Side-chain substitutions in a minibinder against a polyisoprenoid-binding protein

A site that mixes aromatic rings with charged and hydroxyl groups poses two problems at once. A binder has to cover the nonpolar surface, and it has to offer partners to any polar groups that it cuts off from water. The site considered here belonged to a polyisoprenoid-binding protein from Alphaproteobacteria, and the binder was a helical protein of 65 residues.

Target sequence: MKTFLPALAITAAIAAPAYAAPAPAWTVDKAASKATFASSFDGTAFNGSFRTWDAAIRFDPANLAGSSVTATFNTASAATGDPSRDKALPGADWFSSQAFPTATFKATSFKSLGGNKYQAIGNLTIRGVTKPLTLPFTLVTTGDTAKMTSSIGINRLAFGVGQGEWKTTAVVPGTVTVNINLTAKRAK

Starting binder sequence: PDVDKMTDDEIAATLRRLLAKAEAAGNDFLAKVVRKALKTKGTKRFRLVARKIFGFLYDTFLKGD

All structures were predicted, and every binding outcome was computed from them rather than measured.

The target presented F41, T44 and F46 on strands, S84, R85, E165 and W166 on helices, and D42, D82, W94 and V171 on loops. In the starting model, the binder's second helix laid F29 and V33 against the strand residues, while its third helix ran across the site from R45 to T60. Each mutant was made from the best design so far, initially the starting design, and compared with it.

The mutant F61E had a far lower predicted affinity than the starting design. Binder F61, near the end of the third helix, had only grazed target S84, and with glutamate there the complex could not be modelled reliably. So slight a contact did not explain so large a loss.

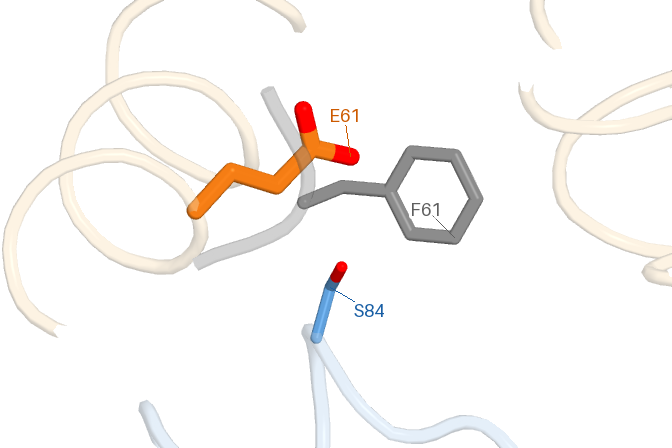
F61E overlaid on the earlier design's pose near target S84, with the old side chain in gray, the new one in orange and the target's residues in blue. The close-ups each come from a single predicted structure, whose polar contacts are dashed; the discussion ignores those that don't recur across predictions.

The double mutant K32N, K52I was predicted to associate with the target far less readily. Binder K32, on the second helix, had rested on target T44. Binder K52, on the third, had lain against target F41, W166 and V171, formed a salt bridge with E165, and hydrogen-bonded to T168 and the E165 backbone. The mutant had no dependable binding geometry, and the loss could not be assigned to either substitution alone.

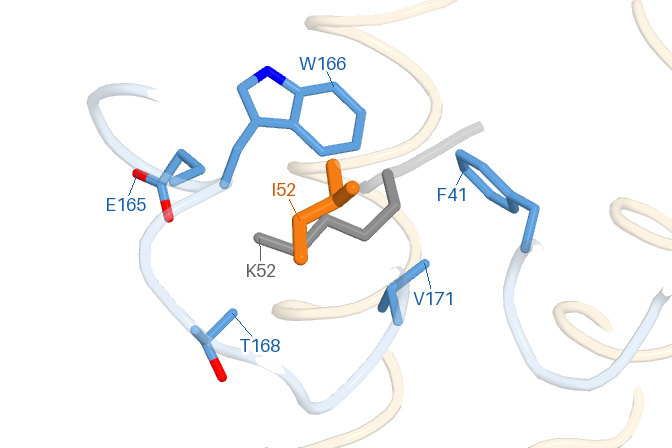
The K52I substitution with target F41, E165, W166, T168 and V171.

The binder carrying R45N fell far short of the starting design in predicted binding. On the third helix, R45 had made a salt bridge with target D42 and a hydrogen bond to the backbone of target A170. Asparagine is neutral and much shorter, so it probably could not replace these links, although the modelled complex was too uncertain to show this.

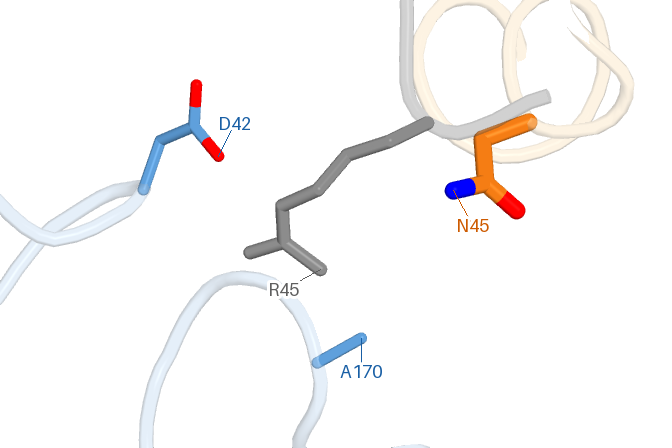
R45N beside target D42 and A170.

For L48W, the computed effect on binding was strongly negative. Binder L48, one turn further along that helix, had sat against target V171, and the mutant found no convincing placement. Tryptophan is also hydrophobic, but its large, rigid ring may not have fitted where leucine did.

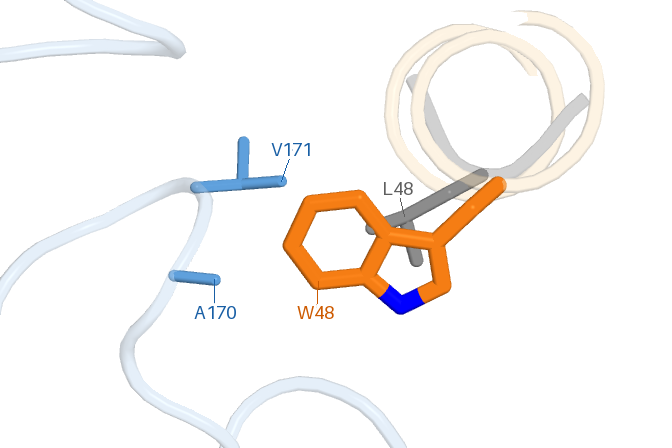
L48W beside target A170 and V171.

With F61L, predicted affinity was far lower. The glancing contact of binder F61 with target S84 again offered little explanation, and no reliable complex emerged. Since leucine kept the position nonpolar, the phenyl ring itself may have mattered, perhaps in supporting the binder's own fold.

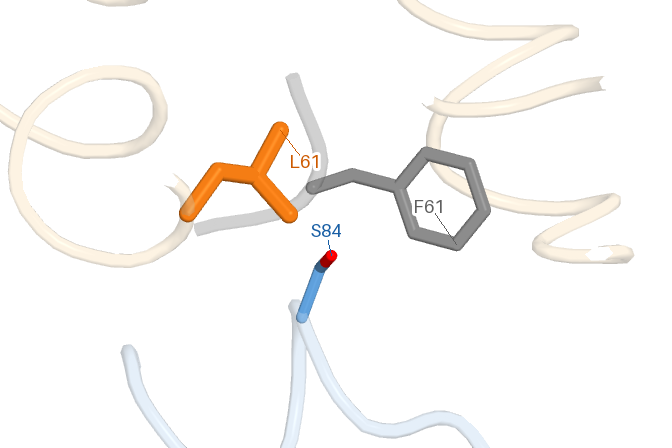
F61L near target S84.

The V49A mutant was expected to associate far less readily. Binder V49, on the third helix, had pressed against target D42. Alanine has two fewer methyl groups and may have left a gap there, but the mutant's position on the target remained unresolved.

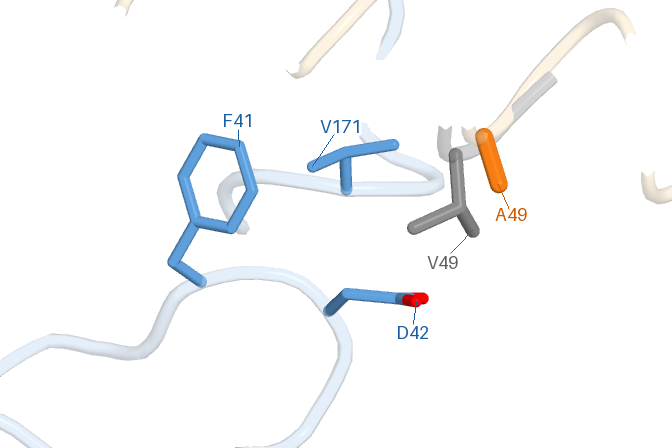
V49A among target F41, D42 and V171.

The binder carrying V49E greatly underperformed the starting design in modelled binding, and it too lacked a trustworthy pose. Glutamate in place of valine would have brought a negative charge close to target D42, where repulsion was likely. Together, the two substitutions suggested that this position needed a nonpolar side chain large enough to fill the space.

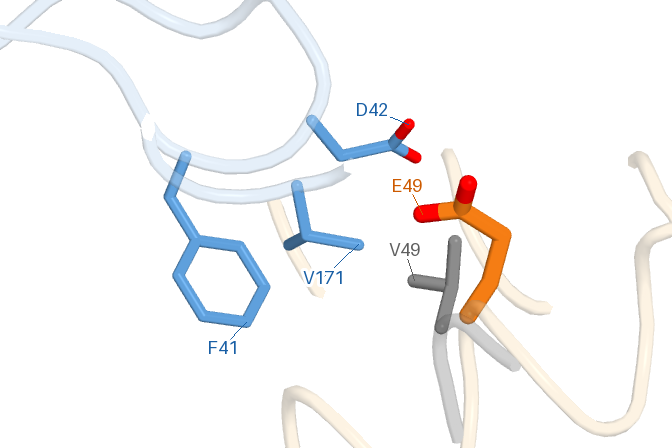
V49E superimposed on the earlier design's pose, with target F41, D42 and V171.

For G55L, the computed effect on binding was strongly positive. Binder G55, on the third helix, had scarcely reached target W166, whereas leucine lay against both W166 and E165. The new side chain probably covered aromatic surface that glycine had left open. It may also have steadied the helix, since leucine favors that conformation much more than glycine does. This mutant became the best design so far.

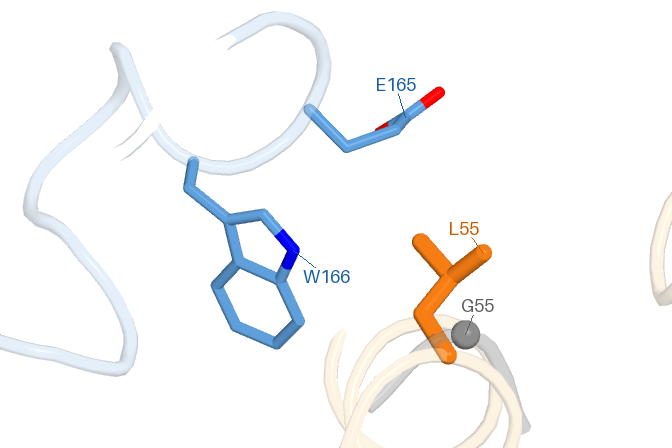
G55L beside target E165 and W166.

The double mutant F29R, V33H had a far lower predicted affinity than the G55L design. On the second helix, binder F29 had contacted target T44, F46 and R85, and binder V33 had contacted target F41 and T44. No credible complex was obtained with the polar replacements. Burying them against aromatic rings would probably be costly, and arginine may also have been repelled by target R85, but their separate effects were unknown.

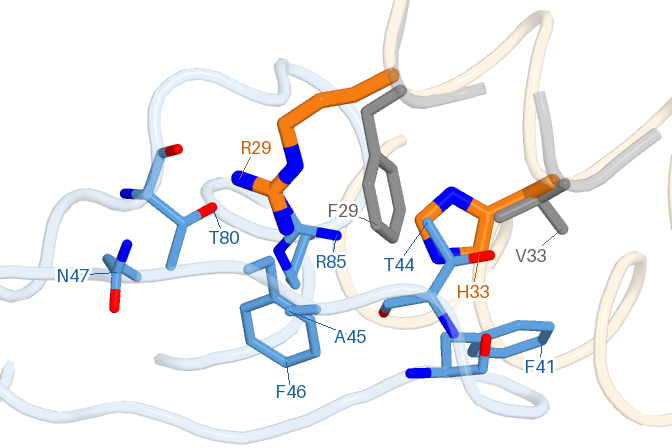
F29R and V33H overlaid on the earlier design's pose, with target residues including F41, T44, F46 and R85.

The F61D mutant was predicted to associate far less readily than the G55L design. Binder F61 had still only brushed target S84, and the aspartate version could not be placed with confidence. Acidic and aliphatic replacements had thus fared alike, which pointed to a role for phenylalanine that its target contacts did not reveal.

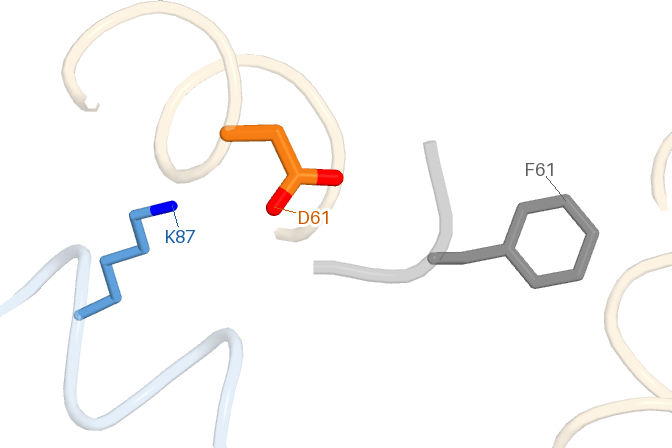
F61D superimposed on the earlier design's pose, with target K87.

The binder carrying R51K and F56M outperformed the best design so far in predicted binding. Both positions lay on the third helix. R51 had hardly met target E165, whereas lysine settled against it and formed a salt bridge. F56 had touched target F41, R85, A88, W94 and W166, and of these methionine retained R85, W94 and W166. The new charge pair may have helped, as may the ability of a flexible methionine to adapt to the tryptophan rings, but neither substitution was tested alone. Both were carried forward with G55L.

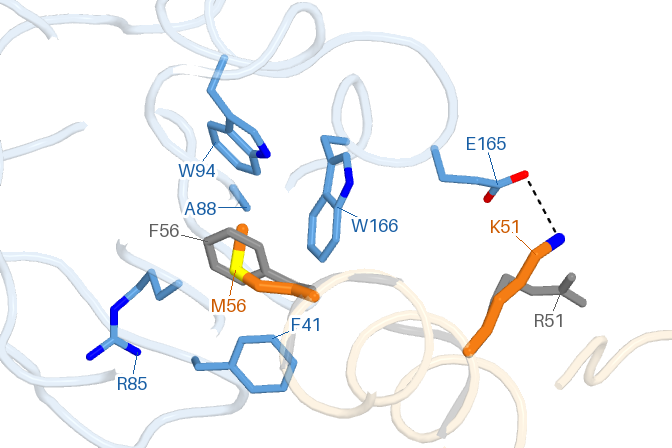
R51K and F56M with target F41, R85, A88, W94, E165 and W166.

For L57N, the computed outcome was positive for binding. In the best design so far, L57 on the binder's third helix had leaned on target F41. Asparagine instead hydrogen-bonded to target S84, and the neighboring binder M56 gained contacts with target S84 and A88. An amide plausibly suited this border between aromatic and polar surface, and the fuller packing of methionine may have contributed. L57N joined the retained substitutions.

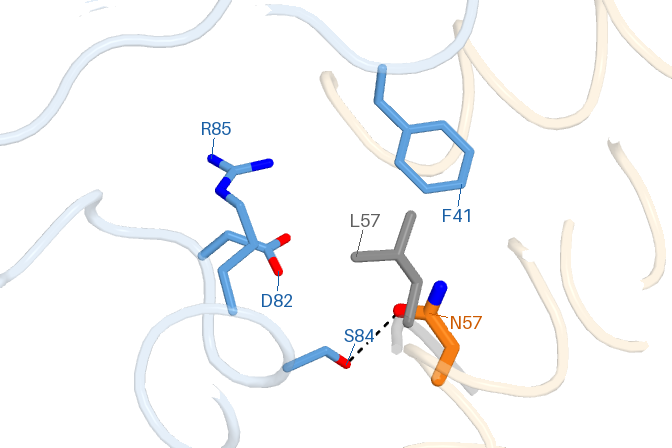
L57N among target F41, D82, S84 and R85.

The double mutant K52A, N57W had a predicted affinity similar to that of the best design so far. Alanine at binder position 52 still touched target F41, W166 and V171, but lost the salt bridge and backbone hydrogen bond to E165. Tryptophan at position 57 exchanged the hydrogen bond to target S84 for one to D82, and lay against F41, D82 and S84. Elsewhere, binder K51 lost its salt bridge to target E165, and binder M56 its contact with target S84. Gains and losses may have offset each other, and neither substitution was kept.

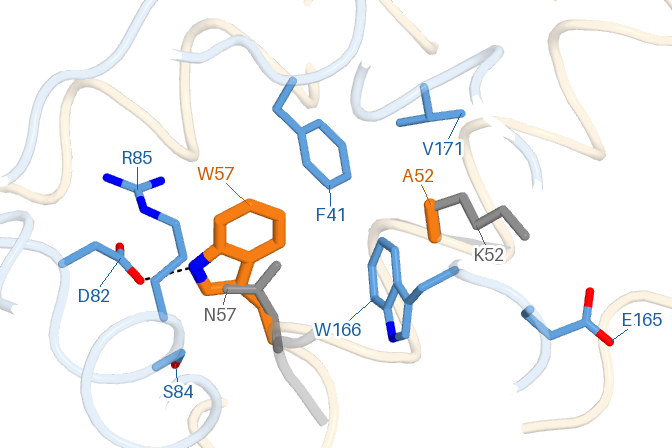
K52A and N57W with target F41, D82, S84, R85, E165, W166 and V171.

The K52H, T60E mutant was predicted to associate about as readily as the best design so far. Histidine preserved the packing of binder K52 and its hydrogen bond to the target E165 backbone, and it touched E165 without forming a salt bridge. Further along the third helix, glutamate gave up the hydrogen bond from T60 to target S84, but contacted P83 and S84 and paired with K87. These exchanges brought no clear advantage and were not carried forward.

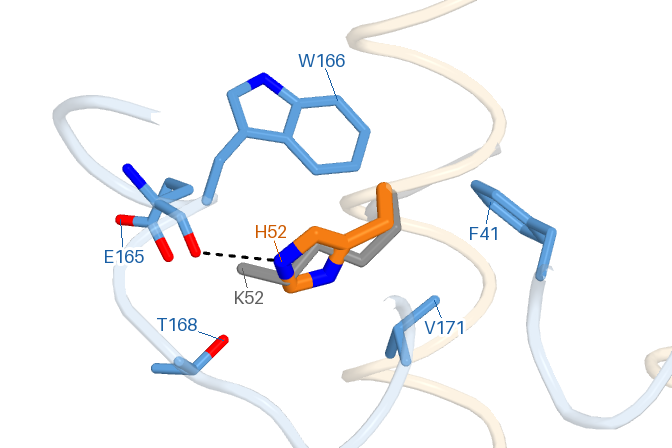
The K52H substitution with target F41, E165, W166, T168 and V171.

The binder carrying K52Y roughly matched the best design so far in modelled binding. Tyrosine lay against target F41, E165, W166 and V171 and kept the hydrogen bond to the E165 backbone. It lost the salt bridge but added a hydrogen bond to target T168, which may have compensated. Lysine stayed in place.

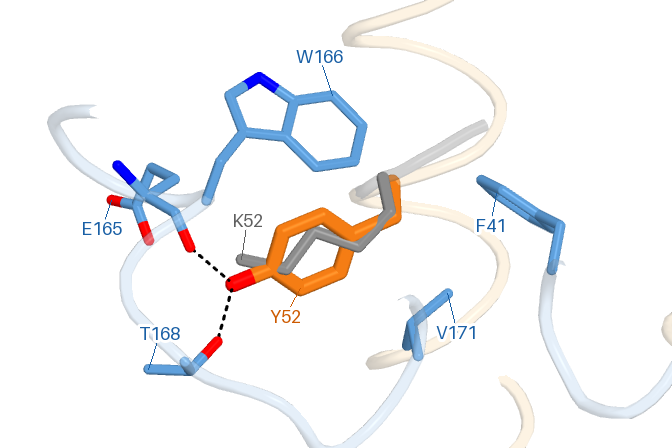
K52Y among target F41, E165, W166, T168 and V171.

For K52Q, the computed effect on binding was essentially flat. Glutamine retained the contacts with target F41, W166 and V171 and hydrogen-bonded to T168 and the E165 backbone, again without a salt bridge. A positive charge at binder position 52 therefore appeared dispensable in this background, and the best design so far was unchanged.

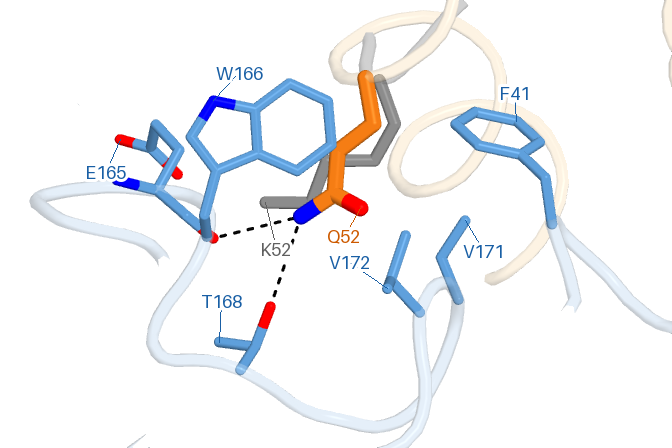
K52Q among target F41, E165, W166, T168, V171 and V172.

The best design overall carried R51K, G55L, F56M and L57N. It ranked far above the starting design in predicted binding, and its interface was modelled with confidence.

Final binder sequence: PDVDKMTDDEIAATLRRLLAKAEAAGNDFLAKVVRKALKTKGTKRFRLVAKKIFLMNYDTFLKGD

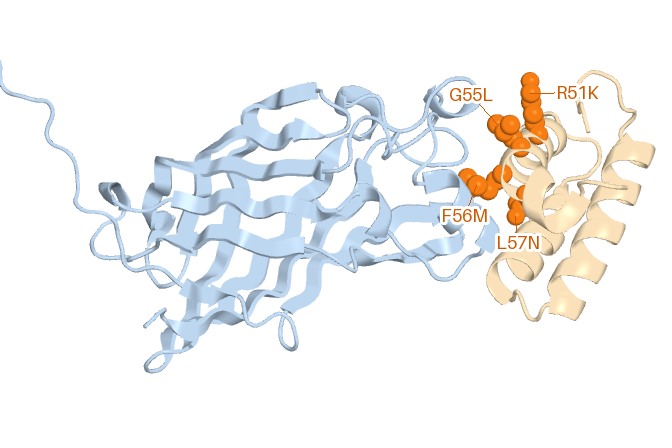
The whole final complex, with the target in pale blue, the binder in pale orange and the side chains that differ from the start as orange spheres.

For this target, the predictions favored a binder with well-fitted nonpolar side chains flanked by polar partners. Leucine at binder position 55, against target W166 and E165, gave the clearest single gain. The nonpolar surface also included binder F29 and V33 on the target's strands, L48 on target V171 and V49 against target D42. Among polar contacts, the models favored binder R45 paired with target D42 and a hydrogen-bonding residue such as asparagine at position 57, near target S84. Lysine at 51, facing target E165, and methionine at 56, against target W94 and W166, were favored as a pair. Position 52 accepted several side chains that preserved its packing on target F41, W166 and V171, although isoleucine combined with K32N fared poorly in the starting background.

The predictions argued against placing polar residues at both 29 and 33, exchanging arginine at 45 for a short neutral residue, putting a bulky ring at 48, or making 49 smaller or acidic. They also favored keeping binder F61, which made little contact with the target yet tolerated none of the replacements tried.